Q: How can an antibody grip a surface where acidic side chains sit among exposed leucines and a tyrosine? That is the problem at this site on the chemotaxis protein CheY from Pseudomonas fluorescens.

The target is: MSKKSTRILIADEQHFSRLRIERWFNQLGYYRVAPVQNLEELLSLVEYGSEPIDLLVINAALGHGKLNLLDFCLDNRQLARVMIYDGQRAHLPVITGCAQQMVHVSHAVLPELPLIQRLMALVDPLRPSVGTVISVR

The starting Fv is: VH: QVQLQQPGAELVKPGASVKLSCKASGYTFTKYDMHWVKQRPGRGLEWIGRIHTEVGYTAYNEKFKSKATLQVDKPSSTAYMQLSSLTSEDSAVYYCARHHRGRFHYFDYWGQGTTLTVSS VL: QAVVTQESALTTSPGETVTLTCRSSTGAVTAGHYPNWVQEKPDHLFTGLIGGASNRVPGVPARFSGSLIGDKAALTITGGQTEDEAIYFCALVYDDLWVFGGGTKLTVL

Predicted complex (target, then binder):
């Protein structure tokens, strides 16, 4: 998966939060990043969008009281990986991400660059260079 | 067994409202959207609208925005369509249809339809 | 607004392959229209066959296949059977609003 083709959604009601998170992704070379401001828009993009979403970064508050966010994320095949932040406000447990865990939950109020870097190592893992041969000398 | 149960017939007078029901069984109701479709003889199918059964969001065909109102009752696994200000043009068979959300979007199970007759 | 157009009628024979098509008035049919195929048998018996252009609904016989051919969605019945005599509807989505085609009456002689 190339950085150019990686599709990322950032779902949060607050514009400045979406903008700050987008800037972190841009610093890492990810530019296919779309803001989502409410639950109805999120459902339309996830359920009626034509292409899969490689990563959803979502404020836990967005779905709170309206849908079971964990079930939504686990049941939607359009979503390859999800990071839910501010999870304490929605009474979600911390769920530490790994290669086999597609839904991550952080209690961080806003994801910062170190968290996003660790997340992207799972979404877009570096491959060893198999086409580079170091001539033995 | 997935089933969508609809009343077979409804007889109503012009100007009245009617609330058509679609009771689902055999699956988790909130995991699928519910759609409503109108069929008049010789006129094929008209999509009326859909409702997201978990959150209640709706989308309507423009022709039906002022005619139809979709609702769900999650505890009873029942979808409803209310039709208002009935005229003879509303006489038709109305189906509910289950629709798989997500990447592939398919209609799979349909109710048997309710025949609505609007007559004086 | 958008009009979805299908052949009004087609005739085939048992064992033959027949292809039904579905055209959009707005231009080429794409994966983003999520082409659907639905079968209506006598006495208002509706069954979903295909969604997302090519994905069979669980339990649908393998002789039914969906595809995008040129600017159209297509339903192909390979080795058609007498019980396949039915009306076949195509449906397309436009920004989460669905539109059904007029239906194709398939006669199997």
């Amino acid at each position: 998966m190339s950085k150019k083709s990686t599709r990322i959604l950032i779902a949060d009601e607050q514009h400045f939060s979406r903008l700050r998170i987008e800037r972190w992704f841009n610093q890492l070379g990810y530019y296919r990043v779309a803001p989502v401001q409410n639950l109805e828009e999120l459902l339309s993009l996830v359920e009626y969008g034509s292409e899969p979403i490689d990563l959803l970064v979502i404020n836990a508050a967005l779905g709170h009281g309206k849908l079971n966010l964990l079930d939504f994320c686990l049941d939607n095949r359009q979503l390859a990986r999800v990071m839910i932040y501010d999870g304490q406000r929605a009474h979600l447990p911390v769920i530490t991400g790994c290669a086999q865990q597609m839904v991550h939950v952080s209690h961080a109020v806003l994801p910062e660059l170190p968290l996003i870097q660790r997340l992207m190592a799972l979404v877009d893992p570096l491959r060893p260079s198999v086409g580079t041969v170091i001539s033995v000398r | 067994q997935v089933q969508l149960q609809q009343p077979g017939a409804e007889l109503v007078k012009p100007g009245a409202s009617v609330k058509l029901s679609c009771k689902a069984s055999g699956y988790t109701f909130t995991k699928y959207d519910m759609h409503w479709v109108k069929q008049r003889p010789g006129r094929g199918l008209e999509w009326i609208g859909r409702i997201h059964t978990e959150v209640g969001y709706t989308a309507y065909n423009e022709k039906f925005k002022s005619k139809a109102t979709l609702q769900v009752d999650k505890p009873s696994s029942t979808a409803y369509m209310q039709l208002s200000s009935l005229t003879s043009e509303d006489s038709a068979v109305y189906y509910c249809a289950r629709h798989h959300r997500g990447r592939f979007h398919y209609f799979d199970y349909w109710g048997q339809g309710t025949t609505l007759t609007v007559s004086s | 607004q958008a009009v979805v157009t299908q052949e009004s009628a087609l005739t085939t024979s048992p064992g033959e392959t027949v292809t039904l098509t579905c055209r959009s008035s707005t231009g080429a049919v794409t994966a983003g229209h999520y082409p659907n195929w639905v079968q209506e048998k006598p006495d208002h018996l509706f069954t979903g066959l295909i969604g997302g252009a090519s994905n069979r609904v669980p339990g649908v016989p393998a002789r039914f296949s969906g595809s995008l051919i040129g600017d159209k969605a297509a339903l192909t019945i390979t080795g058609g059977q007498t019980e396949d005599e039915a009306i076949y509807f195509c449906a397309l989505v436009y920004d989460d609003l669905w539109v059904f085609g007029g239906g194709t009456k398939l006669t199997v002689l």

A: It has to cover nonpolar surface while accommodating the charges nearby. All structures and outcomes here are computed predictions, not measurements. Initially, both antibody chains surround target Y48, while heavy CDR-H2 reaches target L39, L43 and L67. Numbering is sequential along each chain; antibody residues are marked heavy or light, and the rest are the target's.

Q: Does the heavy H52→Q variant bind less well than the starting design?

A: Yes, it is predicted to bind far less well. This CDR-H2 histidine hydrogen-bonds to target E47, and with glutamine no reliable pose emerges. Glutamine can also donate hydrogen bonds, so the ring's shape may matter.

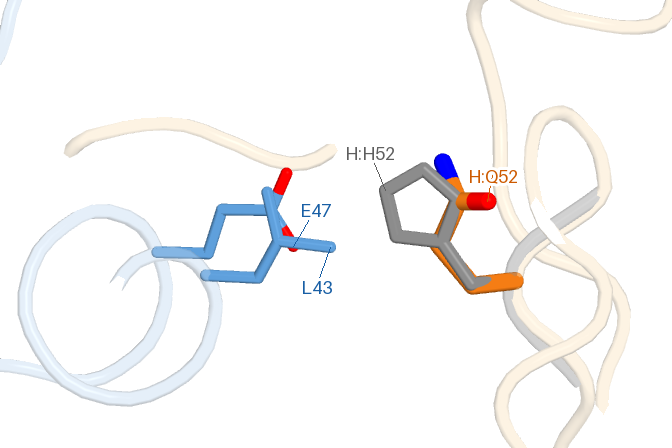
Heavy H52→Q is laid onto the earlier pose near L43 and E47, with the old side chain gray, the new orange and target residues blue. In every panel, a dashed line is a polar contact in that particular model; the discussion ignores those that don't recur across predictions.

Q: Is heavy G102→S likely to be harmful?

A: No, it is predicted to be neutral. In CDR-H3, glycine grazes target E47 and N76, and serine grazes D75 and N76. Heavy R50 loses its contacts with Y48, and heavy R103 nears the similarly charged R77. The start remains the running best.

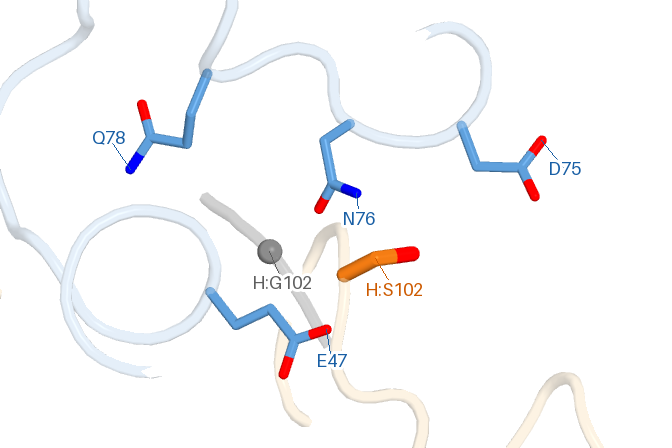
Heavy G102→S is shown with target E47, D75, N76 and Q78.

Q: Do heavy K31→A and R101→L together make a weaker binder?

A: Yes, a far weaker one in the prediction. Heavy K31 in CDR-H1 forms a salt bridge with target D75, and heavy R101 in CDR-H3 lies against E47. The variant cannot be placed confidently. Removing two positive charges beside an acidic surface is a plausible cause, though neither substitution is isolated.

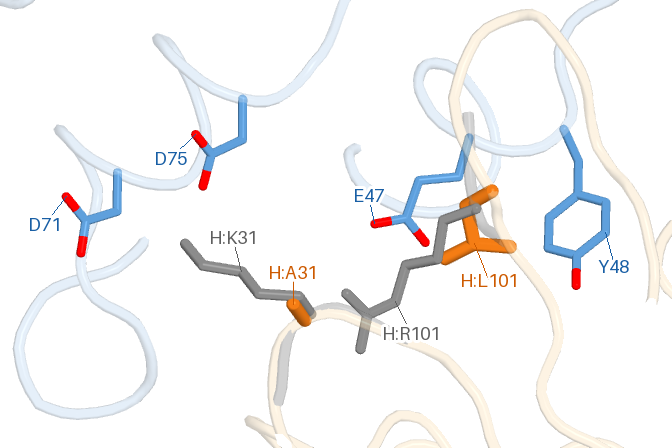
Heavy K31→A and R101→L are overlaid on the earlier pose near target E47, Y48, D71 and D75.

Q: Does light Y34→V tend to improve or spoil binding?

A: It seems to do neither in the model, so it is not kept. The CDR-L1 tyrosine touches target Y48 and hydrogen-bonds to the G49 backbone, whereas valine makes no lasting contact. Heavy D33 gains a hydrogen bond to Y48 and no longer crowds the acidic E47, which may compensate.

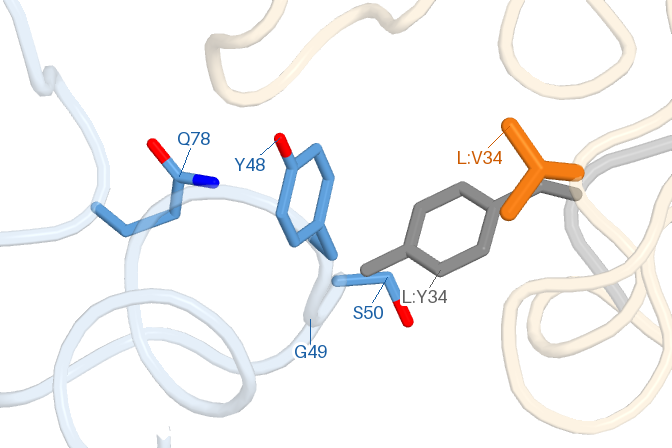
Light Y34→V appears beside target Y48, G49, S50 and Q78.

Q: Rate heavy R50→H with light Y34→T as positive, negative or null for affinity.

A: Strongly negative, by prediction. Both original residues touch target Y48, with heavy R50 in CDR-H2 also hydrogen-bonding to it, and the variant has no dependable pose. Since light position 34 tolerates valine, suspicion falls on the arginine's loss, but this step cannot separate them.

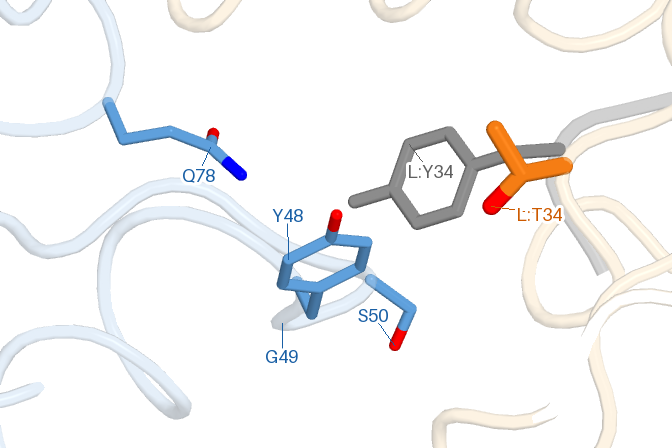
Light Y34→T is laid onto the earlier pose near target Y48 and G49.

Q: Classify heavy R50→L alone as affinity-enhancing, affinity-reducing or neutral.

A: Sharply affinity-reducing, as computed. No convincing pose remains. Leucine lacks the reach and hydrogen-bond donors that arginine offers target Y48, although step two loses that contact harmlessly, so arginine may have another role.

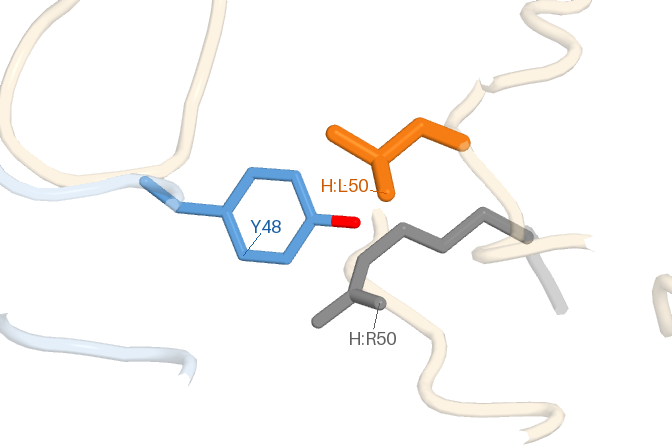
Heavy R50→L is shown with target Y48.

Q: Does light D96→E bind less well than the running best?

A: No, it is predicted to bind better, and becomes the running best. This CDR-L3 residue keeps its contact with target Y48 and now also touches and hydrogen-bonds to S44. The extra methylene probably brings the carboxylate within reach. The gain comes despite heavy R50 leaving Y48 and heavy H105 losing its packing against E47.

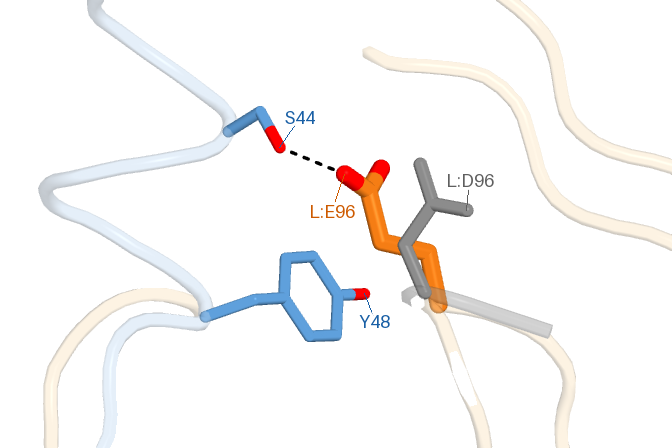
Light D96→E appears with target S44 and Y48.

Q: Is heavy E54→V with heavy H105→Q likely to be harmful?

A: Yes, very harmful in the model. In CDR-H2, glutamate rests on target L67 and hydrogen-bonds to the N68 backbone; valine only brushes K66 and L67. In CDR-H3, histidine bonds to the E47 backbone and covers Y48, while glutamine bonds to the Y48 backbone. The pose shifts, and heavy K31 loses a salt bridge, here with D71. Either substitution could be responsible.

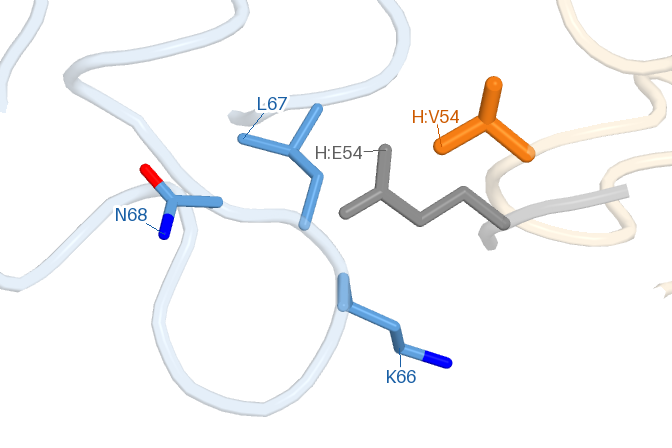
Heavy E54→V is shown beside target K66, L67 and N68.

Q: Do heavy H100→R and light Y34→F make a weaker binder?

A: Not weaker; predicted stronger, in fact, and both carry forward. Phenylalanine stays against target Y48 but gives up tyrosine's hydrogen bonds to Q78 and the G49 backbone. Heavy R50 regains Y48. Neither residue at heavy position 100, in CDR-H3, contacts the target steadily. Added positive charge might suit this acidic site, but the contacts do not settle the cause.

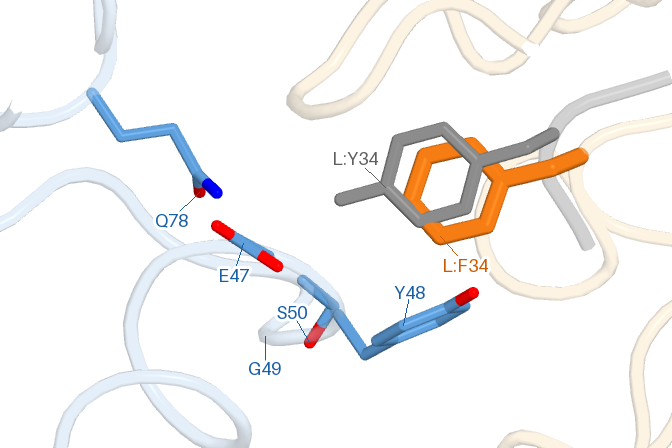
Light Y34→F appears with target Y48, G49 and Q78.

Q: Does heavy G102→A with light F34→Y improve or spoil binding?

A: It is expected to spoil it. The restored tyrosine bonds to the target G49 backbone but loses the ring's contact with Y48, as heavy R50 also lets go of Y48. Alanine merely skims N76. Poorer enclosure of Y48 may contribute, though the two effects are entangled.

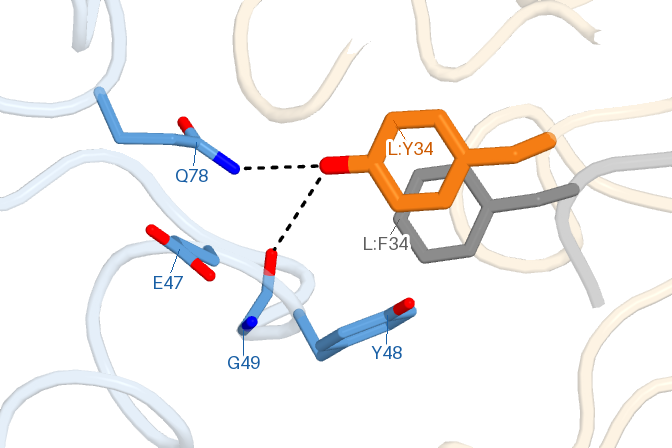
Light F34→Y is shown near target E47, Y48, G49 and Q78.

Q: Rate heavy G102→Y as positive, negative or null.

A: Negative, by a large predicted margin. Glycine sits at the edge of target E47 and N76, and tyrosine leaves no trustworthy pose. Given that serine is tolerated, the ring is probably too bulky.

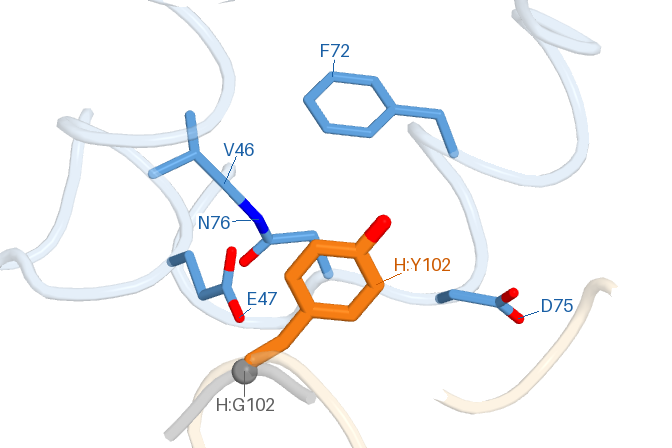
Heavy G102→Y appears among target V46, E47, F72, D75 and N76.

Q: How would you classify heavy V55→A, Y57→F and R103→V together?

A: Affinity-enhancing in the prediction, giving a new running best. In CDR-H2, alanine keeps target K66 but drops L67, and phenylalanine covers L39, E40 and L43 as tyrosine does. In CDR-H3, valine replaces arginine against Q78. Heavy R50 again loses its hold on Y48. A less polar ring may suit the leucines, and removing arginine may ease repulsion from target R77, but no single substitution can claim the gain.

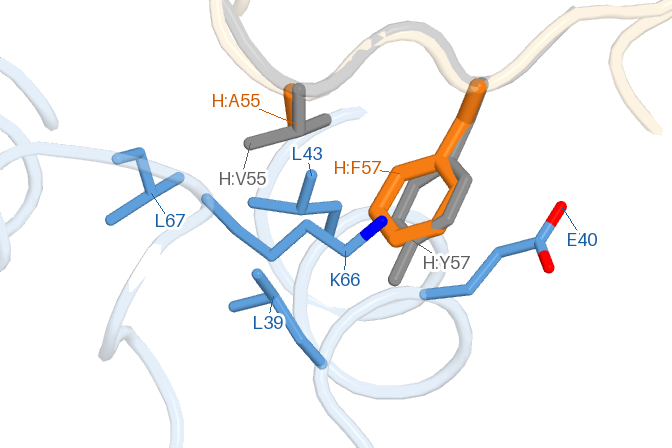
Heavy Y57→F and V55→A are shown with target L39, E40, L43, K66 and L67.

Q: Does a variant with heavy K31→N, heavy V103→G and light V93→I bind less well than the running best?

A: Yes, less well, as modelled. Asparagine forfeits the salt bridge to target D75. Glycine trades packing against Q78 for a backbone hydrogen bond to R77. In CDR-L3, isoleucine only grazes Y48, where valine fits against it. Heavy D33 and R50 gain hydrogen bonds to Y48, apparently too little to offset the combined losses.

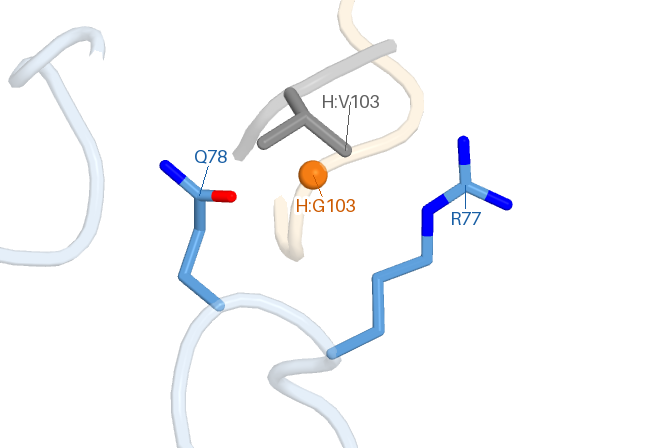
Heavy V103→G appears beside target R77 and Q78.

Q: Are heavy F57→V, heavy G102→Y and light F34→Y likely to be harmful together?

A: Yes, severely so by prediction, with no credible pose. The substitutions alter the rings facing target L43 and Y48, but tyrosine at heavy position 102, already damaging alone, could suffice to explain it.

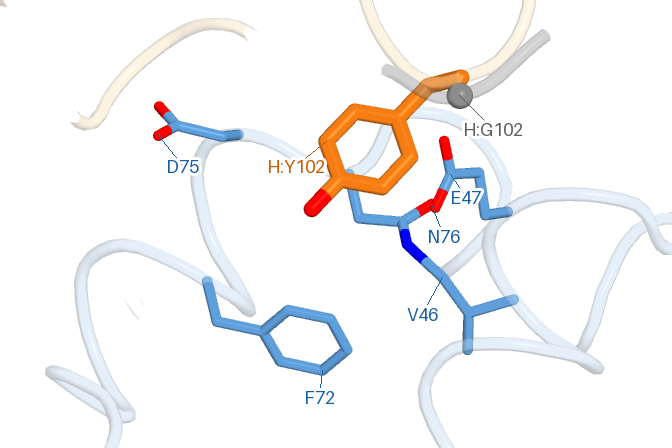
Heavy G102→Y is drawn with target E47, F72, D75 and N76.

Q: Does heavy R50→N make a weaker binder?

A: Yes, it is computed to be far weaker, and its placement is uncertain. Arginine hardly touches target Y48 in the running best, so direct contacts do not explain this. It may support the surrounding loops or balance local charge.

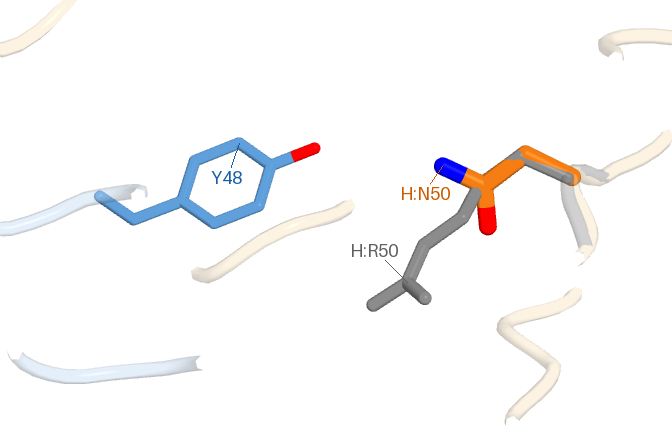
Heavy R50→N is overlaid on the earlier pose beside target Y48.

Q: Do heavy E54→N, F57→I and G102→A tend to improve or spoil binding?

A: They are predicted to spoil it badly. Asparagine preserves the contact with target L67 and the bond to the N68 backbone, and alanine settles against E47. Isoleucine keeps E40 and L43 but misses L39, while heavy A55 loses K66. Reduced coverage of the leucines may matter, but the individual effects are unresolved.

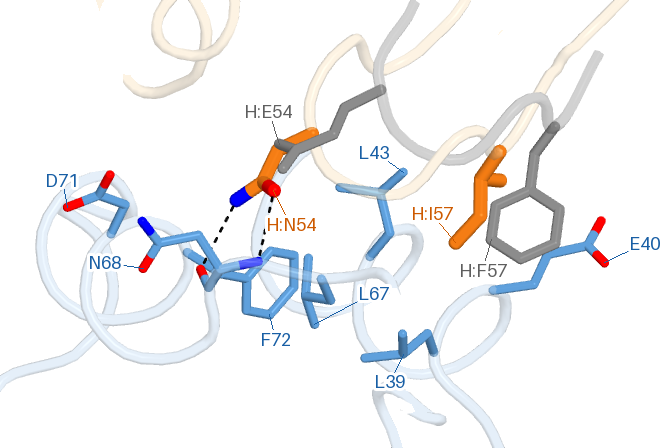
Heavy E54→N and F57→I are shown with target L39, E40, L43, L67 and N68.

Q: Which design comes out best overall?

A: The one from step twelve, which has a confident modelled interface and is predicted to bind far better than the start. It carries heavy V55→A, Y57→F, H100→R and R103→V, with light Y34→F and D96→E.

Its sequence is: VH: QVQLQQPGAELVKPGASVKLSCKASGYTFTKYDMHWVKQRPGRGLEWIGRIHTEAGFTAYNEKFKSKATLQVDKPSSTAYMQLSSLTSEDSAVYYCARHRRGVFHYFDYWGQGTTLTVSS VL: QAVVTQESALTTSPGETVTLTCRSSTGAVTAGHFPNWVQEKPDHLFTGLIGGASNRVPGVPARFSGSLIGDKAALTITGGQTEDEAIYFCALVYDELWVFGGGTKLTVL

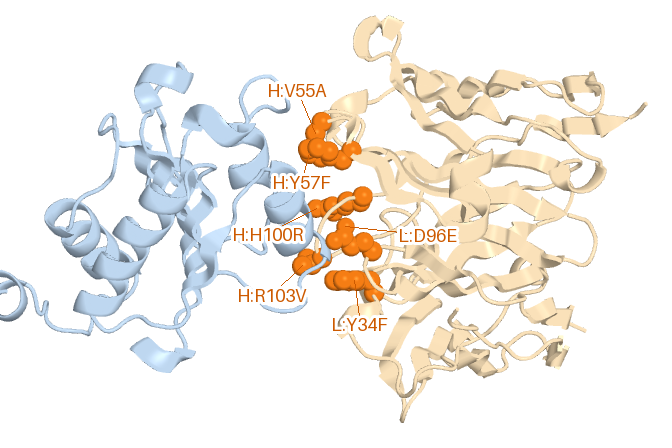
The final complex shows the target in pale blue, the binder in pale orange and the substituted side chains as orange spheres.

Q: What does this target want from a binder?

A: The predictions favor enclosing target Y48 with light F34, light V93, heavy H105 and light E96, whose longer acidic side chain also reaches S44. They favor an aromatic ring at heavy position 57 over L39 and L43, a hydrogen-bonding partner for the N68 backbone at heavy position 54, and positive heavy K31 and R101 near D75 and E47, though those preferences come from combined substitutions.

Single substitutions argue for glutamate at light position 96, keeping heavy R50 and H52, and avoiding a bulky ring at heavy position 102. Extra hydrogen bonds do not guarantee better predicted binding, and a residue with little target contact may still be hard to replace.